# Binder replacements against a Burkholderiaceae DUF3277 protein

The surface covered by the binder was a stretch of β-strands, mixing hydrophobic and polar side chains, with an adjoining loop that offered backbone groups for hydrogen bonding. It belonged to a DUF3277 domain-containing protein from Burkholderiaceae, and the 84-residue minibinder met it with helices 1 and 3.

Target sequence: MAGTNDFSVGRDGAQLTIIDSNFGTVTINGITKFEAKPAVVKLKSVQIRGRILHKTVPDGHALSFEIDRQDPSYEQYFADAEAAYYAGLPAAAIFLTHTINNPDGTVSQYQYLDMALAPDDDGSWEGQAKVTQKFSAEAGRKIRLA

Starting binder: SYEHLSKKERARLERRIEGAAMLIDFIRMDLKELAEEGKDKDYYDAKRMFREALKEKDDDRKFDKVFATFARVQEVMAKREAQQ

The predicted pose of the binder on its target:
Amino acid sequence: MAGTNDFSVGRDGAQLTIIDSNFGTVTINGITKFEAKPAVVKLKSVQIRGRILHKTVPDGHALSFEIDRQDPSYEQYFADAEAAYYAGLPAAAIFLTHTINNPDGTVSQYQYLDMALAPDDDGSWEGQAKVTQKFSAEAGRKIRLA
Amino acid sequence: SYEHLSKKERARLERRIEGAAMLIDFIRMDLKELAEEGKDKDYYDAKRMFREALKEKDDDRKFDKVFATFARVQEVMAKREAQQ
């Protein structure tokens, strides 16, 4: 297929599927932003003769999510996860699949492995302002599925 | 069989049923990809594990088996990427 004169927009990568080994699908509503940043360790060796060598080593992936709160789904998930911990259930294994619709009509899919979700900001309640909530994850691996 | 579950327990089971269905779709796609790359022992072992998961009639156990199958398929895919 020949390349296109088009480009991706945010809605083309809006499909996120999160599955928890204890709770099944994770249904946190109102997500307005998803960021995925690969982490690398950058190494530099300066040799005696002045040559500079560079190396990068993978160090996982940092994921972050912002929510405009519209229902209790965020706080209910994290409360249920905390209750499961104190009830002695094993730590959940979590998969995230990111599905991207490409301009040429093909689909790209990536899987993030070995992650746990962390609540970062439950939000603040001020007059007429919306409540913004935040959560994050760290994943050890990213695998191309398609 | 679900009459004795609390509202919260029923909601959890519903999410696990939904999760299993989504994972089944992903597993089918991944096994097709693995088969196109080569049908080795790891492929056939994962395919057998998937077939056994699909036979499970209890929804809770089915989710567990499907989830385990998906994890195994991801391990096989990761192993092949490391070998390329």

All structures here were computed, so every effect on binding is a prediction rather than a measurement. Each variant was made from the incumbent, the best design up to that point, and compared with it.

## 1. R12D/F67V

Binder R12, in helix 1, hydrogen-bonded to the backbone of target N22 and lay against F23, while binder F67, in helix 3, covered target I19, S21, A93 and F95. Predicted affinity decreased sharply, and both replacements were dropped. No reliable pose emerged. Either the charge reversal or the smaller hydrophobic side chain could have been responsible.

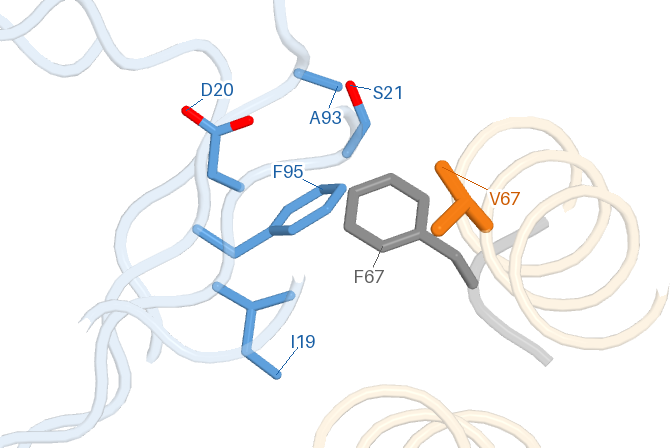
F67V, with the old side chain in gray, the new one in orange, and target I19, S21, A93 and F95 in blue. In every panel, a dashed line is a polar contact in that particular model; the text goes by what most predictions agree on, which may be fewer bonds.

## 2. K8Q/R15Q

In helix 1, K8 formed a salt bridge with target D80, and R15 hydrogen-bonded to the target backbone at F23 and T25. The pair was predicted to weaken binding and was not kept. The binder could not be placed with confidence. Losing positive charge may have mattered, though neither replacement was isolated.

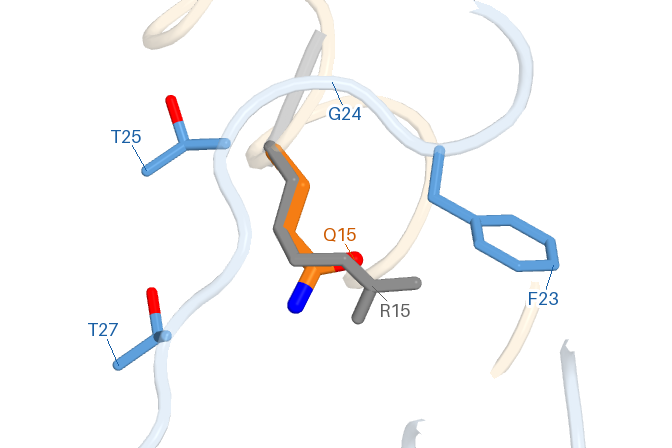
R15Q beside target F23, G24, T25 and T27.

## 3. F70Y

Binder F70, in helix 3, rested against target F95 and Q111. Predicted affinity was essentially unchanged, so the incumbent stayed. Tyrosine preserved the packing and added a hydrogen bond to Q111, which perhaps only repaid the cost of removing water from its hydroxyl.

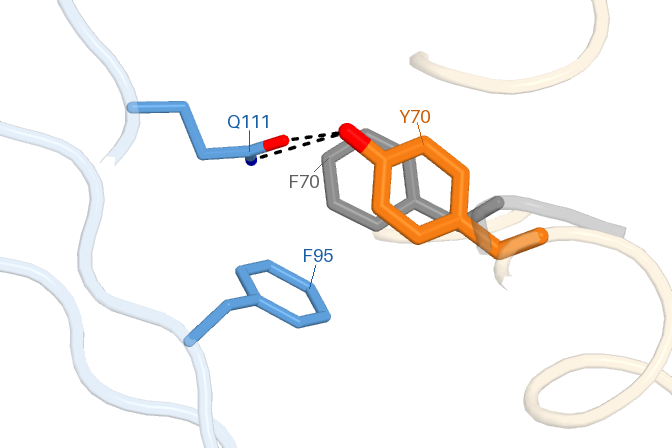
F70Y with target F95 and Q111.

## 4. R15I

Isoleucine replaced the arginine that bonded to the backbone of target F23 and T25. The variant was predicted to bind far more weakly and was discarded. Its pose was uncertain, but a short, β-branched hydrocarbon probably could not supply arginine's reach or polar contacts.

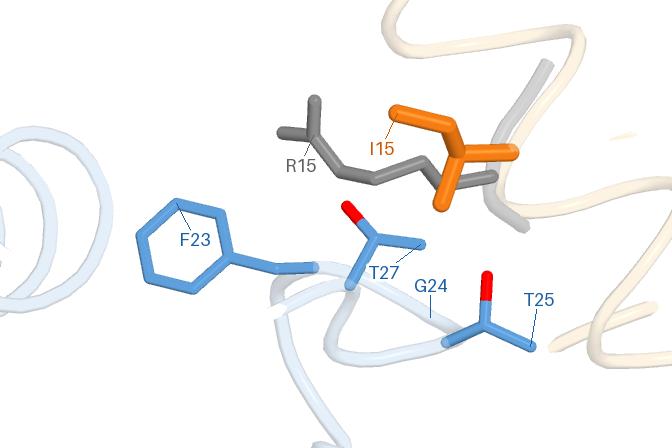
R15I laid onto the earlier design's pose, near target F23, G24, T25 and T27.

## 5. F63H

From helix 3, F63 sat against target I19, S21 and G24, where strand turned into loop. Histidine brought a large decrease in predicted affinity, and phenylalanine remained. There was no dependable pose to inspect. A smaller, more polar ring may have covered this spot poorly.

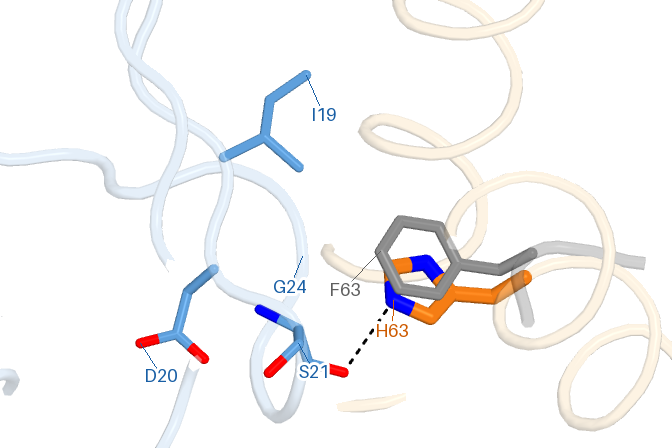
F63H among target I19, D20, S21 and G24.

## 6. R15L

Binder R15, the backbone partner of target F23 and T25, became leucine. This was predicted to weaken binding greatly, leaving the incumbent in place. The binding mode was unresolved. Since leucine suits helices well, lost arginine chemistry seemed a likelier explanation for both aliphatic variants than β-branching.

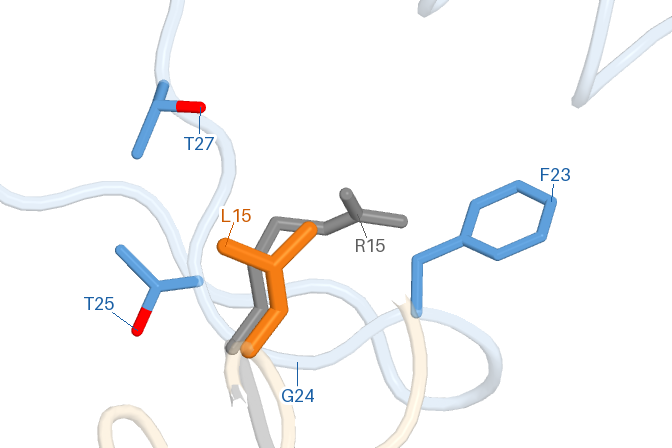
R15L next to target F23, G24, T25 and T27.

## 7. E81Y

Near the end of helix 3, E81 only grazed target R141 and I143. Predicted affinity decreased, and glutamate was retained. Tyrosine found no lasting target contact, and the replacement may have removed an attraction to the positively charged R141.

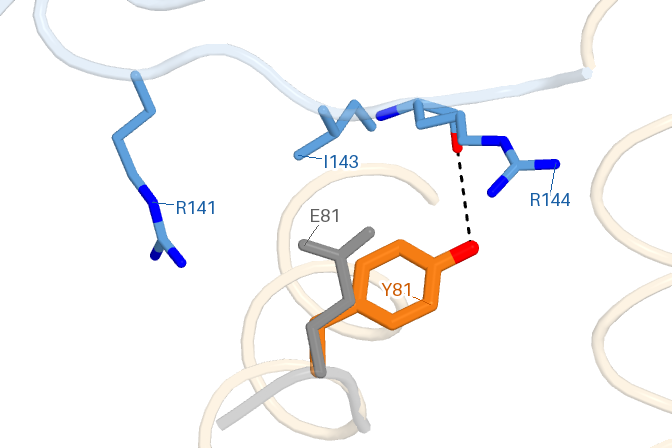
E81Y near target R141, I143 and R144.

## 8. M77W/A78D

On helix 3, M77 lightly touched target I143 and L145, and A78 brushed target R141. The variant was predicted to bind much more weakly and was set aside. Without a trustworthy pose, crowding by tryptophan could not be distinguished from aspartate's charge or its poor fit in a helix.

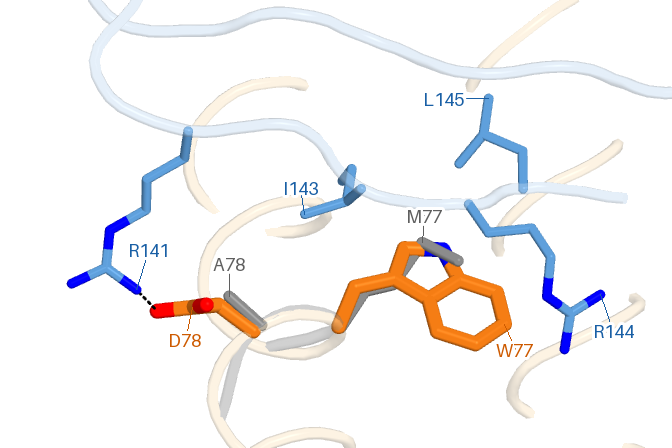
M77W/A78D with target R141, I143, R144 and L145.

## 9. M22I/F26Y

Along helix 1, M22 contacted target T17 and F26 contacted target T97, both on strands. Predicted affinity increased, and this variant became the incumbent. Binder I22 reached target I19 as well as T17, while Y26 stayed on T97. The branched isoleucine may have fitted the sheet more snugly, but the gain belonged to the pair.

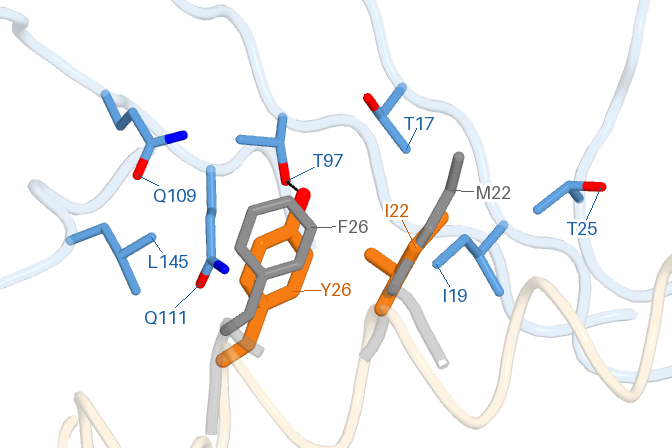
M22I/F26Y facing target T17, I19, T97 and nearby residues.

## 10. Q74K

Binder Q74, in helix 3, leaned on target L113. Lysine was predicted to strengthen binding greatly and joined M22I/F26Y in the incumbent. It kept the L113 contact, reached target I143 and hydrogen-bonded to target Q111. Binder L23 and Y26 also gained packing against target F95. Lysine probably suited this mixed surface because its long hydrocarbon stem could cover nonpolar residues while its amine reached a polar one.

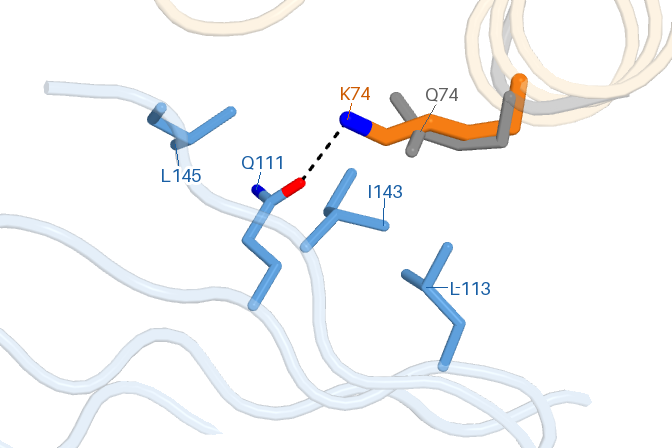
Q74K among target Q111, L113, I143 and L145.

## 11. F63W

Tryptophan replaced the phenyl ring lying on target I19, S21 and G24. Predicted affinity decreased steeply, and the incumbent stood. W63 retained those neighbors and hydrogen-bonded to the S21 backbone. However, binder R12 and R16 lost their bonds to the backbone of target N22 and S21, respectively, and binder F67 lost target I19. The larger ring apparently disturbed the fit around the loop.

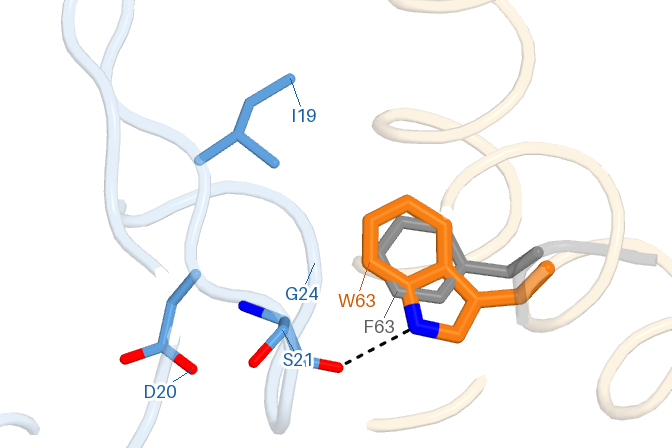
F63W beside target I19, D20, S21 and G24.

## 12. F70Y

Binder F70, still against target F95 and Q111, became tyrosine in the presence of I22, Y26 and K74. This time the variant was predicted to bind more weakly, and it was not adopted. Y70 again hydrogen-bonded to Q111, but K74 lost its own bond to Q111 and its packing on target L113. Competition for Q111 could explain why a previously neutral replacement now carried a cost.

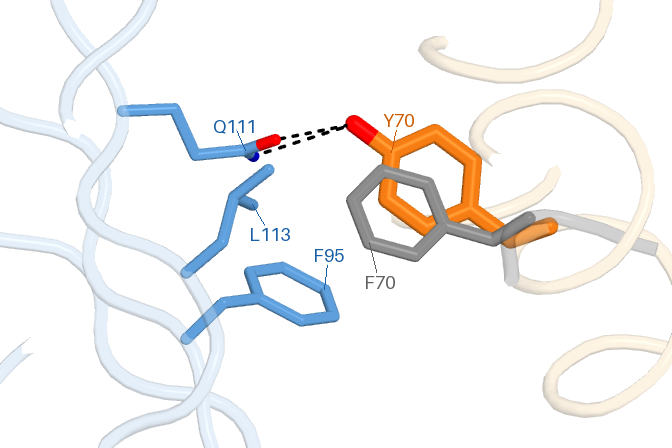
F70Y with target F95, Q111 and L113.

## 13. I22M/F70Y

Binder I22 touched target T17 and I19, and binder F70 touched target F95 and Q111. Together the replacements were predicted to weaken binding severely, and neither was carried forward. Both positions kept their partners, Y70 bonded to Q111, and binder R15 gained a hydrogen bond to target T27. Meanwhile, binder K74 lost its Q111 bond, and L23 and Y26 came away from F95. The larger penalty than with F70Y alone suggested that isoleucine helped seat helix 1, at least in this background.

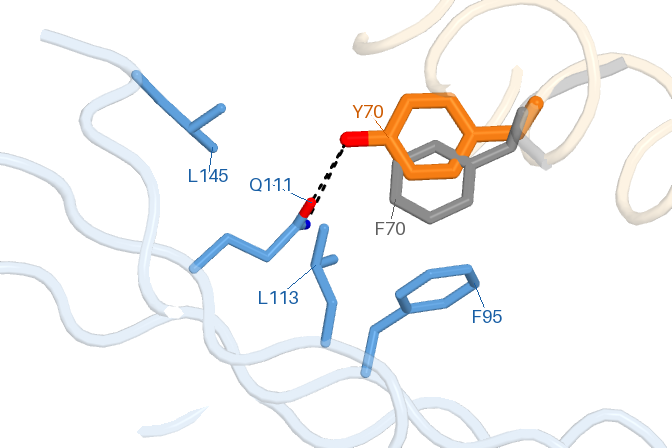
F70Y near target F95, Q111, L113 and L145.

## 14. Y26S

In the incumbent, Y26 spanned target F95, T97 and L145 and hydrogen-bonded to T97. A large decrease in predicted affinity followed, so tyrosine stayed. Serine bonded to target Q111 but gave up the ring's contacts, and binder K74 lost target I143. A small polar group seemingly could not substitute for broad aromatic coverage.

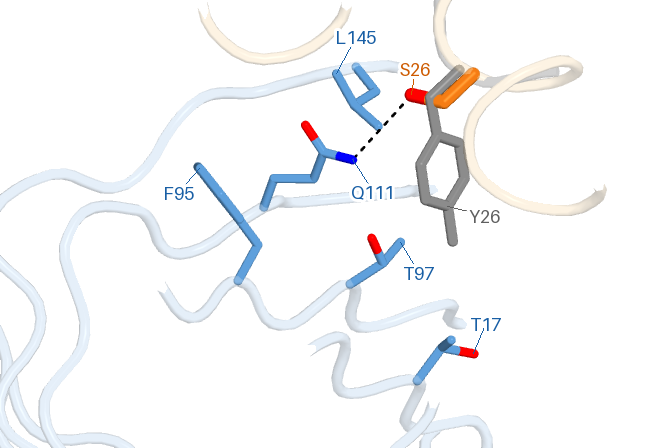
Y26S facing target T17, F95, T97, Q111 and L145.

## 15. F63M

Methionine took the place of F63 over target I19, S21 and G24. The variant was predicted to bind far more weakly and was rejected. M63 only skimmed those residues and target D20, although binder R15 gained a hydrogen bond to target T27. The flexible chain probably lacked the flat face needed here.

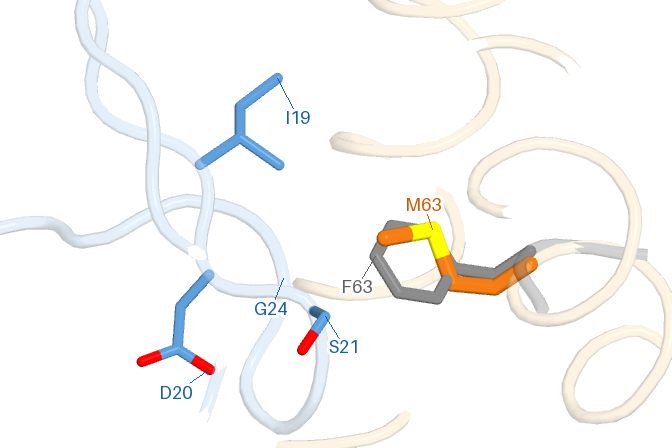
F63M next to target I19, D20, S21 and G24.

## 16. R15M/E18V

The incumbent's R15 shared a backbone-to-backbone hydrogen bond with target T25, which binder E18 both packed against and hydrogen-bonded to. Predicted affinity decreased greatly, and the incumbent was unchanged. No convincing pose was obtained. Valine could not reproduce glutamate's side-chain bond, but R15's backbone contact did not explain a need for arginine, and the two effects were not separated.

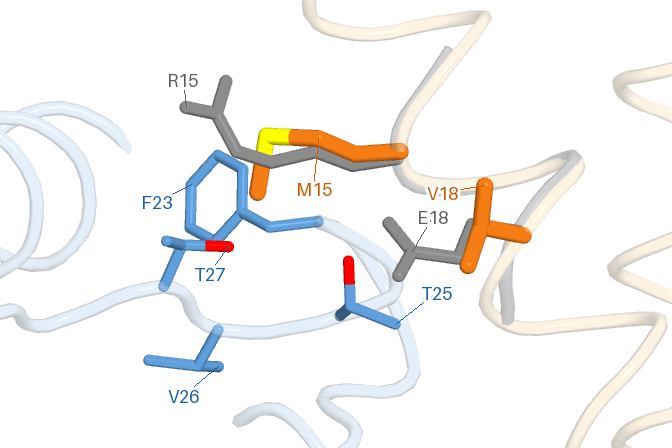
R15M/E18V laid onto the earlier design's pose, with target F23, T25, V26 and T27.

## The resulting design

The best design was variant 10, carrying M22I/F26Y/Q74K. It had a confidently modelled interface and was predicted to bind far more tightly than the start.

Final binder: SYEHLSKKERARLERRIEGAAILIDYIRMDLKELAEEGKDKDYYDAKRMFREALKEKDDDRKFDKVFATFARVKEVMAKREAQQ

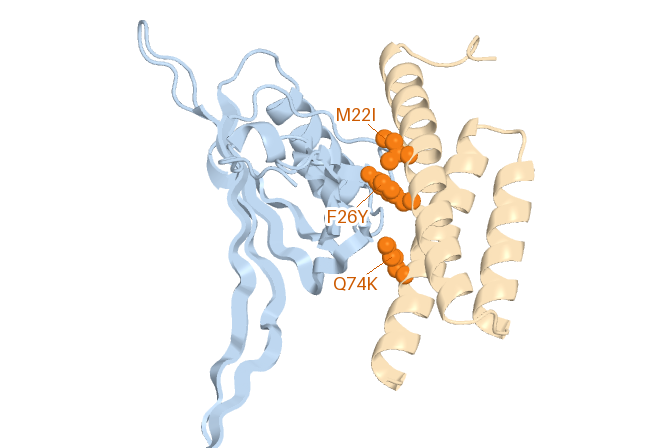
The whole final complex, with the target in pale blue, the binder in pale orange and side chains that differ from the start as orange spheres.

## What the target wants from a binder

Over the target's strands, the predictions favored hydrophobic coverage of I19, F95 and their neighbors by binder I22, L23, Y26, F67 and F70, with a large aromatic at 26. Binder position 63 preferred phenylalanine to histidine, tryptophan or methionine. At 74, lysine combined packing on target L113 and I143 with a hydrogen bond to Q111.

Along the target's loop, the favored design retained long polar side chains at binder R12, R15, R16 and E18, with the clearest evidence for R15. At the edges, binder K8 and E81 formed salt bridges with target D80 and R141, respectively.

The predictions disfavored aliphatic residues at binder position 15, shrinking the interface aromatics, trading E81 for tyrosine, and placing Y70 alongside K74. An added hydrogen bond did not raise predicted affinity when existing contacts were lost with it.